The two sequences first. The target is a molybdenum cofactor carrier protein from Verrucomicrobiales, possibly just one domain of it, and the binder is a nanobody (VHH).

Target: MKRLKVVGVMGCGHQGHEEFSLPLGRMLARLEVHLLTGGGSGVMQSVSEGFHSVAERPGLVLGILPGSHGNGSPVPPEGYPNKYVELVIRTHLPDRGEDGVSILSRNAINITTSDAVIILPGGSGTASEAKLAREFDKPVIGFGGGGSLLNINQAESLAEVEQFLRAAL
Starting binder: QVQLQESGGGLVQAGGSLRLSCAASGYTVSTLPHGWYRQAPGKEREFVAAIFRKGSTGYADSVKGRFTISRDNAKNTVYLQMNSLKPEDTAVYYCAAVSYGPGFEYYWGQGTQVTVSS

The two are predicted to dock like this:
């Protein structure tokens, strides 16, 4: 058995941007990759839904979840994991969203685990993951305008995302 | 071995400024990301600011525009410039670093008290 590559997908935590995330998830599911997200709602859920909807797929939906505040609890916050996460990784790291650049955020683990990173539209939490991808020299591309304000190269189509992945993985 | 020591805390009136220092030893400050965190009595520790190895920074919304994280490689020190201080900024401030070596290792300073009087 060979280790599959891991594709991290980052984006808005409360809007799914399904016009991008669902087809992206379906395309990734046909590749020999695992899908990795932070395990929450929004883009994390809709890209996982797209991936999960493909019946015969080599990879899994992975979620690396935040912990809760207080005493370093590894219990995930409400809403984590979304229902499409197949393999859950718990952390004790409670900072998330706007605090996603914190060294107490699981976002560094998500990014360091990813072999390539795709940025969909999102807010300050998504911007933090784009900054971390650069910090760790991970291949990174925007889709649907994700990360455009951070001078991240943009894919104009799923075909361009797939081409990026073939070069990066 | 990585060690961090904070200094520069104290009592200041609202609207004033302080600069906190985090002197690093056992490593070169530019090789690790750093953050500032704070904890007020009875509250959870909260994120304040971060600086990454390549110089990118990030801030909590509550301090954005008032606080600036920076580093001086010649002095091997990370700074937090705190302007327009409010009583709500009263807390113990901690400097932290993370090493991404054979695992994620987190290093913390002892903390420095900042008290903002109205």
């Amino acid at each position: 058995m060979k280790r599959l590559k891991v594709v991290g997908v980052m984006g808005c935590g409360h809007q799914g941007h399904e016009e991008f995330s669902l087809p992206l998830g379906r395309m990734l599911a046909r590749l020999e990759v695992h899908l990795l997200t932070g395990g929450g709602s929004g883009v994390m859920q809709s890209v996982s839904e797209g991936f999960h909807s493909v019946a015969e797929r080599p990879g899994l939906v992975l979620g690396i979840l935040p912990g809760s505040h207080g005493n370093g609890s590894p219990v995930p916050p409400e809403g984590y994991p979304n229902k499409y996460v197949e393999l859950v990784i718990r952390t004790h790291l409670p900072d998330r969203g706007e605090d996603g650049v914190s060294i107490l955020s699981r976002n560094a683990i998500n990014i360091t685990t990813s072999d390539a990173v795709i940025i969909l539209p999102g807010g300050s939490g998504t911007a933090s993951e784009a900054k971390l991808a650069r910090e760790f020299d991970k291949p990174v591309i925007g889709f649907g305008g994700g990360g455009s304000l951070l001078n991240i190269n943009q894919a104009e189509s799923l075909a361009e995302v797939e081409q990026f992945l073939r070069a990066a993985l | 071995q990585v060690q961090l020591q904070e200094s520069g805390g104290g009592l200041v009136q609202a609207g004033g400024s302080l600069r906190l220092s985090c002197a690093a030893s056992g490593y070169t400050v530019s090789t690790l990301p750093h953050g500032w965190y704070r904890q007020a009595p009875g509250k959870e520790r909260e994120f304040v600011a971060a600086i990454f190895r390549k110089g990118s920074t990030g801030y909590a919304d509550s301090v954005k525009g008032r606080f600036t994280i920076s580093r001086d490689n010649a002095k091997n020190t990370v700074y937090l410039q705190m302007n327009s201080l409010k009583p709500e900024d009263t807390a113990v401030y901690y400097c932290a670093a993370v090493s991404y070596g054979p695992g994620f290792e987190y290093y913390w300073g002892q903390g420095t008290q900042v008290t903002v009087s109205s």

Numbering simply counts along each chain as shown, so it won't match the usual antibody schemes.

The site on the target combines a loop running roughly from Leu93 to Leu104, a second loop at His69 and Gly70, and helix faces around Ala108 to Thr112 and Lys131 to Phe136. It has greasy spots (Val101, Ile103, Leu104, Ile109, Leu132, Phe136) ringed by acids (Glu98, Asp99, Glu135, Asp137).

In the starting binder, framework residues Tyr37, Glu44, Phe47 and Trp108 hold the loops, with Glu44 hydrogen-bonded to target His69. In CDR2, Phe52 lies on Val101, Leu132 and Glu135, Arg53 forms a salt bridge with Glu135, and Lys54 forms one with Asp137. In CDR3, Val98 and Tyr106 meet Ile103, Tyr100 meets Phe136, and Phe104 meets Ile109.

Structures and outcomes alike here are computed, not measured: a model scores predicted interfaces. "The reference" means the best design so far, beginning with the starting binder.

The first variant puts aspartate in place of Phe52 (CDR2) and histidine in place of Val98 (CDR3). Predicted binding to the target is badly impaired. Phe52 had covered Val101, Leu132 and Glu135, and Val98 had touched Ile103. The model can't place either new side chain reliably. A likely factor is the negative charge of Asp52, which suits neither the greasy residues nor Glu135, but the two swaps aren't separated. The reference stays.

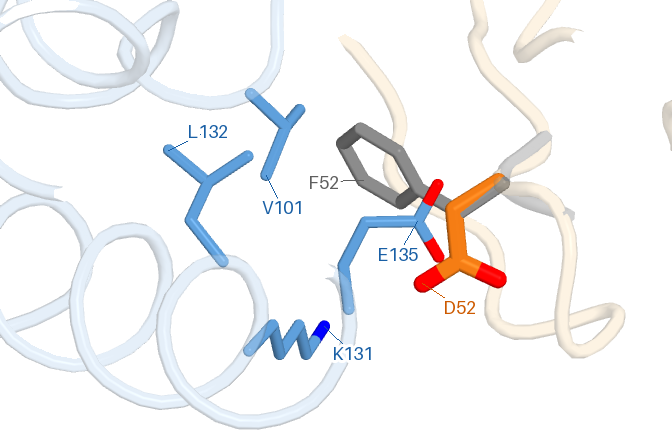
Phe52 to aspartate, laid onto the earlier design's pose, with the old side chain gray, the new one orange and target residues Val101, Lys131, Leu132 and Glu135 blue. Each close-up shows one of several predicted models, with close polar atoms joined by dashes; some don't hold up in repeat predictions, and the text doesn't count them.

Next, isoleucine in place of Ala50 and arginine in place of Tyr59, both in CDR2. In this variant the predicted interaction with the target is greatly weakened. Ala50 had rested on Val101, while Tyr59 had no steady contact. Neither replacement gets a trustworthy position. Isoleucine is much bulkier than alanine and may crowd Val101, though Arg59 could be equally to blame. The reference is unchanged.

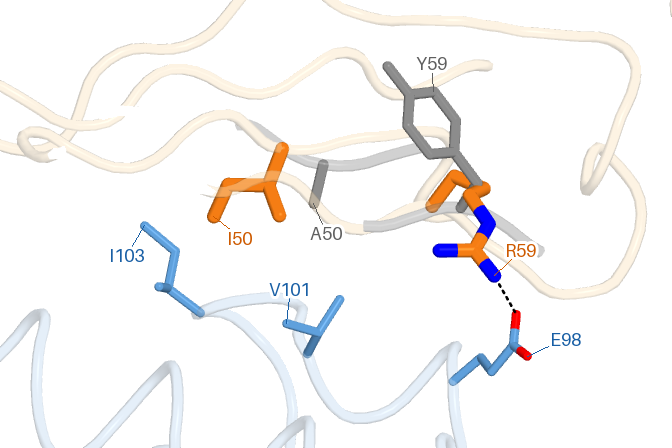
The swaps at Ala50 (to isoleucine) and Tyr59 (to arginine), shown with target residues Glu98, Val101 and Ile103.

Then two CDR3 tyrosines change: histidine in place of Tyr100 and leucine in place of Tyr106. This variant is predicted to associate with the target far less readily than the reference. Tyr100 had sat against Phe136, and Tyr106 had packed on Ile103 while its side chain hydrogen-bonded to that residue's backbone. The new contacts can't be read with confidence, but leucine has no polar group to replace that hydrogen bond. Which swap costs more is unknown, and the reference stands.

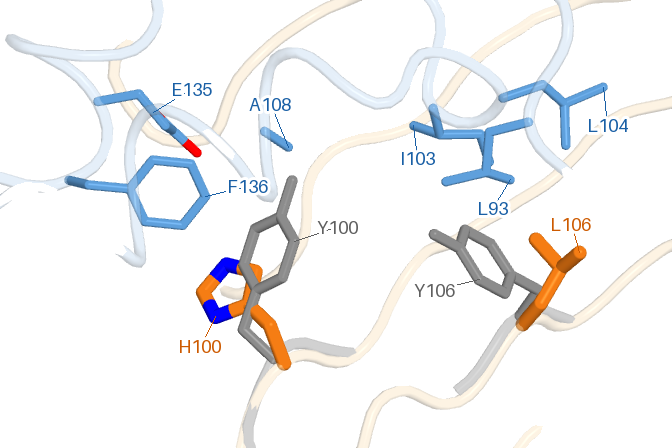
Histidine at 100 and leucine at 106, laid onto the earlier design's pose, near target residues Leu93, Ile103, Leu104, Ala108, Glu135 and Phe136.

Lysine in place of Gly58 (CDR2) comes with arginine in place of Phe104 (CDR3). For this variant, we'd expect binding to be much weaker than the reference's. Gly58 had only grazed Val101; Phe104 had packed on Ile109. Neither new residue has a dependable modelled position. Arginine's charge is probably a poor match for greasy Ile109, but Lys58 changed too, so the blame is shared. The reference carries on.

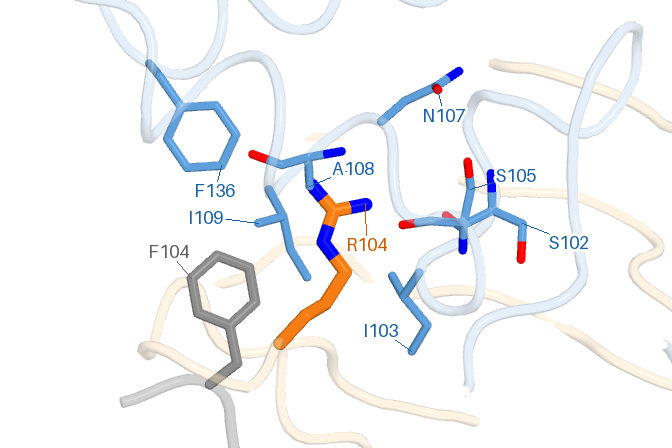
Phe104 to arginine, laid onto the earlier design's pose, among target residues including Ile103, Ala108, Ile109 and Phe136.

Now lysine in place of Pro33 (CDR1), along with tyrosine in place of Phe52. Relative to the reference, the pair seems, by prediction, to strongly disfavor complex formation with the target. Pro33 had made only marginal contact with Glu135, and Phe52 had its usual three partners. Both new side chains are left without a reliable placement. On charge alone, a lysine near Glu135 might have looked helpful, so the contacts don't explain this one. The reference holds.

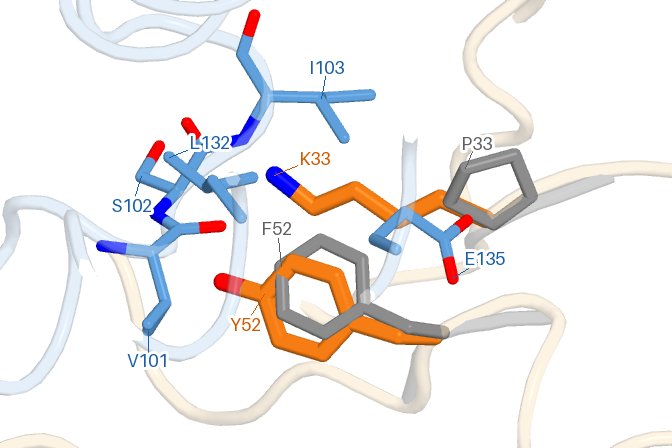
Tyrosine at 52 and lysine at 33, laid onto the earlier design's pose, with target residues Val101, Ser102, Ile103, Leu132 and Glu135.

Proline in place of Arg53 (CDR2) is paired with tyrosine in place of Phe104 (CDR3). Predicted binding to the target is greatly improved. That's striking, because Arg53 had a salt bridge and hydrogen bonds to Glu135, and Pro53 merely brushes that residue. Elsewhere, Lys54 now packs on Glu135 and Ser56 hydrogen-bonds to it, while Tyr104 stays on Ile109 and adds a hydrogen bond to Thr112. The neighbors' new contacts may make up for the lost arginine. The two swaps aren't isolated, but both go into the new reference.

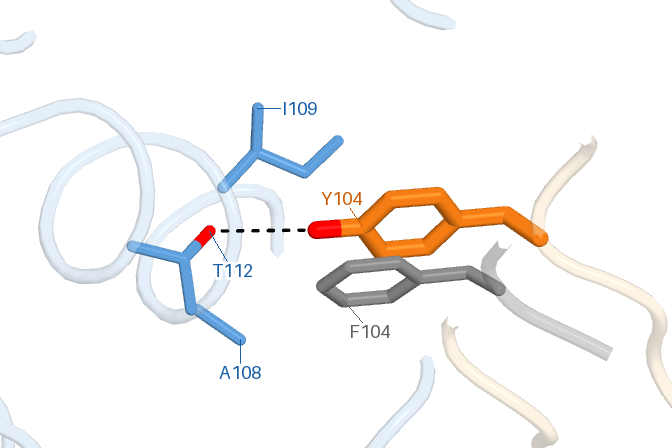
Phe104 to tyrosine, beside target residues Ala108, Ile109 and Thr112.

From that reference, proline replaces Lys54 and lysine replaces Tyr104. In this variant the predicted interaction with the target is greatly weakened. Lys54 had packed on Glu135 and formed a salt bridge with Asp137; Tyr104 had held Ile109 and Thr112. The model is unsure where either new side chain goes. Proline carries no charge to pair with Asp137, a plausible part of the loss, though Lys104 may contribute. The reference stays put.

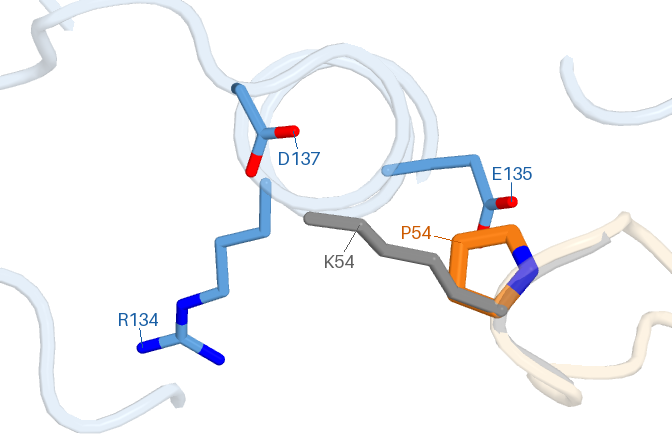
Lys54 to proline, laid onto the earlier design's pose, near target residues Arg134, Glu135 and Asp137.

Leucine goes in place of both Phe52 and Lys54. The double variant is predicted to associate with the target much less readily than the reference. Phe52 had been on Val101, Leu132 and Glu135, with Lys54 on the two acids, Glu135 and Asp137. No reliable new contacts emerge. Leucine at 54 again removes the positive charge, while leucine at 52 keeps the grease but loses the aromatic ring. The pair can't tell us which matters more. No change to the reference.

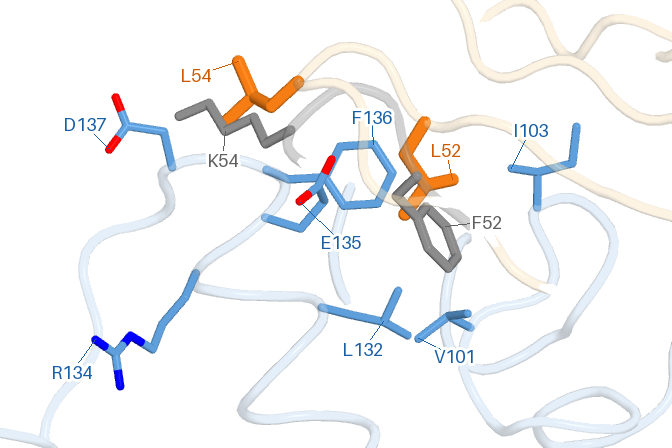
Leucine at 52 and 54, with target residues including Val101, Leu132, Glu135, Phe136 and Asp137.

Here's a single swap: glutamine in place of Phe52. We'd expect binding to be far weaker than the reference's. With nothing else changed, the predicted loss belongs to this position. The aromatic ring had covered Val101, Leu132 and Glu135, and glutamine has no trustworthy pose there. A polar, non-aromatic chain is probably a poor cover for Val101 and Leu132. Phe52 remains in the reference.

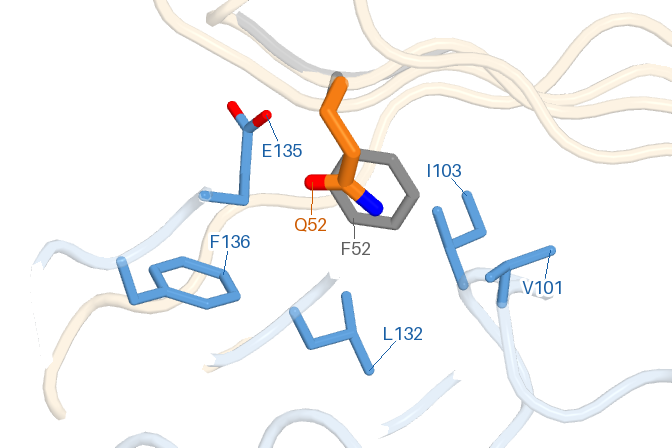
Phe52 to glutamine, laid onto the earlier design's pose, with target residues Val101, Ile103, Leu132, Glu135 and Phe136.

Two CDR3 residues grow: tyrosine in place of Ala96 and phenylalanine in place of Val98. Relative to the reference, this pair seems, by prediction, to strongly disfavor complex formation with the target. Ala96 had just reached Ile103, and Val98 had packed on it. The new rings aren't placed with any certainty. Added bulk against Ile103 may be too much for the space, but the swaps came together. The reference is kept.

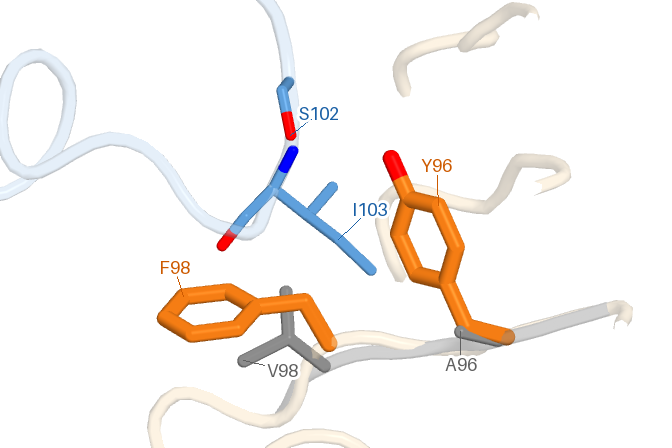
Phenylalanine at 98 and tyrosine at 96, laid onto the earlier design's pose, beside target residues Ser102 and Ile103.

Proline in place of Ala50 is another single swap. Predicted binding to the target is impaired, though not as drastically as in the variants above that lose ground. Oddly, the local contact grows: Ala50 had only skimmed Val101, and Pro50 packs on it. So the contacts don't explain the loss; proline's restricted backbone might. Ala50 stays in the reference.

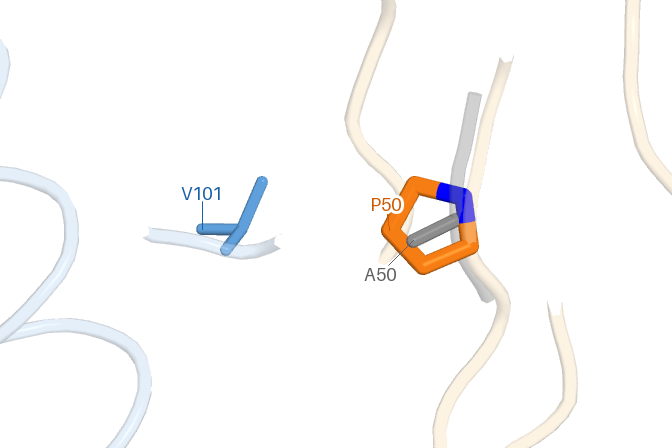
Ala50 to proline, facing target residue Val101.

Glutamate in place of Tyr106 (CDR3) is tested alone. In this variant the predicted interaction with the target is about preserved. Tyr106 had packed on Ile103 and Leu104, with a side-chain hydrogen bond to the backbone of Ile103. Glu106 gives that up and hydrogen-bonds to His92. Tyr37 gains a hydrogen bond to the backbone of Leu104 and Phe52 reaches Ile103 and Phe136, while Tyr104 loses its packing on Ile109. These gains and losses plausibly cancel. With no clear advantage, the swap isn't carried forward.

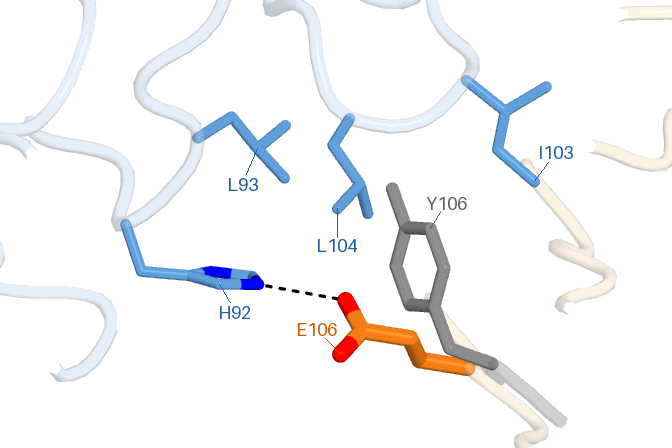
Tyr106 to glutamate, near target residues His92, Leu93, Ile103 and Leu104.

Valine in place of Gly58 (CDR2) follows, also alone. It's predicted to associate with the target far less readily than the reference. Glycine had scarcely met Val101, so little contact was there to lose, and valine's own position is unclear. The likely issue is size: a side chain where there was none. That also fits the earlier variant with Lys58. Gly58 stays.

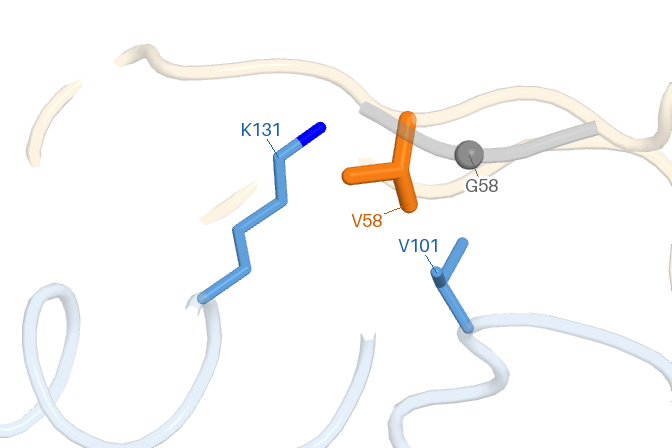
Gly58 to valine, with target residues Val101 and Lys131.

Tyrosine in place of Phe52 returns, this time by itself. For this variant, we'd expect binding to be stronger than the reference's. Tyr52 keeps the packing on Val101, Leu132 and Glu135, adds Phe136, and its side chain hydrogen-bonds to the backbone of Val101. Ser56 and Thr57 also gain backbone hydrogen bonds, to Glu135 and Lys131. Tyrosine plausibly works because it keeps the ring and adds a polar group. That makes Lys33 a suspect in the earlier failed pair, although the background differed then. Tyr52 joins the reference.

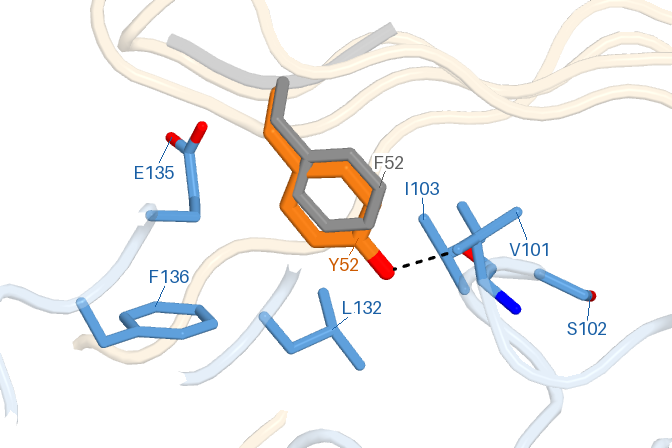
Phe52 to tyrosine, among target residues Val101, Ser102, Ile103, Leu132, Glu135 and Phe136.

Serine in place of Gly55 (CDR2) is combined with phenylalanine in place of Tyr104. Relative to the reference, the pair seems, by prediction, to leave complex formation with the target about unaffected. Position 55 makes only light contact with Glu135 before and after. Phe104 keeps Ile109 but loses the hydrogen bond to Thr112. That bond may be worth little, unless Ser55 is quietly compensating. Neither swap is adopted.

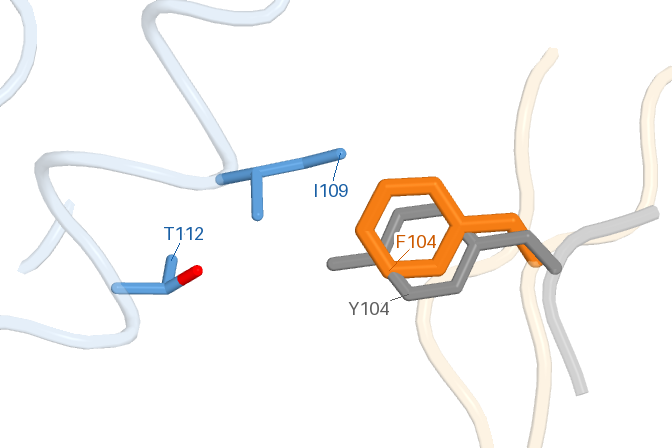
Tyr104 to phenylalanine, beside target residues Ile109 and Thr112.

Phenylalanine in place of Gly35 (CDR1) comes with isoleucine in place of Tyr52. Predicted binding to the target is badly impaired. Gly35 had barely met Ile103, whereas Tyr52 had its broad packing and the hydrogen bond to Val101's backbone. Neither newcomer is confidently placed. Isoleucine has neither the ring nor the polar group, which probably hurts, but Phe35 adds bulk as well and isn't ruled out. The reference keeps Gly35 and Tyr52.

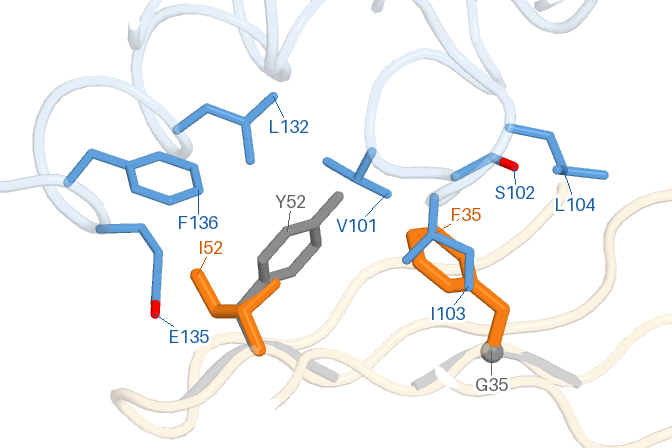
Isoleucine at 52 and phenylalanine at 35, laid onto the earlier design's pose, with target residues including Val101, Ile103, Leu132, Glu135 and Phe136.

Finally, alanine in place of Pro33 (CDR1) and threonine in place of Ser56 (CDR2). In this variant the predicted interaction with the target is strengthened. Ala33 touches Ile103 as lightly as proline did, and Thr56 keeps serine's packing and hydrogen bonds to Glu135. Thr57 even loses its backbone hydrogen bond to Lys131. The listed contacts don't explain the gain, and the swaps aren't separated. Both enter the reference.

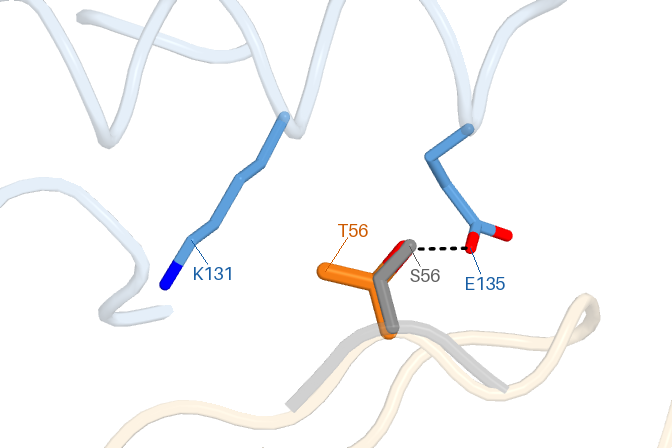
Ser56 to threonine, with target residues Lys131 and Glu135.

That last variant is the best design overall, predicted to bind far better than the start. It carries Ala33, Tyr52, Pro53, Thr56 and Tyr104.

Final binder: QVQLQESGGGLVQAGGSLRLSCAASGYTVSTLAHGWYRQAPGKEREFVAAIYPKGTTGYADSVKGRFTISRDNAKNTVYLQMNSLKPEDTAVYYCAAVSYGPGYEYYWGQGTQVTVSS

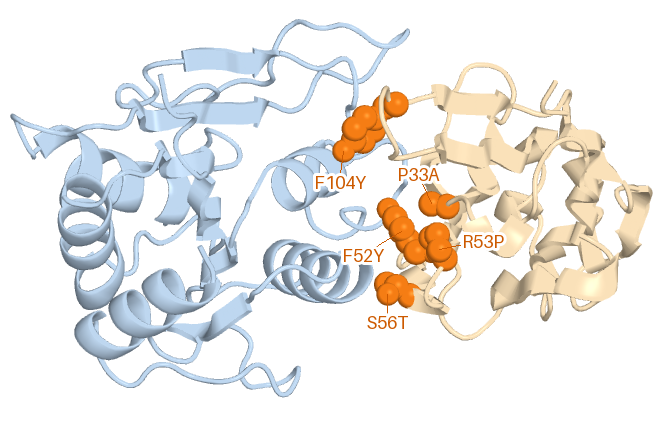
The whole final complex, target pale blue and binder pale orange, with the side chains that differ from the start as orange spheres.

So what does this target want, as far as the predictions go? Position 52 is the clearest case. They favor an aromatic there, tyrosine over phenylalanine, over Val101, Leu132, Glu135 and Phe136. Glutamine fails alone; aspartate, leucine and isoleucine fail in pairs.

At 54, keep the positive charge for Glu135 and Asp137; both uncharged replacements did badly, though always with a partner swap. At 56, a small hydroxyl residue suits Glu135. Position 53 doesn't seem to need its arginine, despite the salt bridge.

At 104, use an aromatic on Ile109: phenylalanine and tyrosine look similar, while arginine and lysine sit in failed pairs. Position 106 tolerates tyrosine or glutamate. Val98 and Tyr100 are best left alone, on thinner evidence. Tyr37, Glu44, Phe47 and Trp108 hold the loops in the model but were never varied.

Avoid bulk at 58, where valine fails alone, and be wary of it at 35, 50 and 96. Don't treat proline as good or bad in general: it's in a winning pair at 53 and loses at 50. And don't just count contacts, since some of these predictions run against them.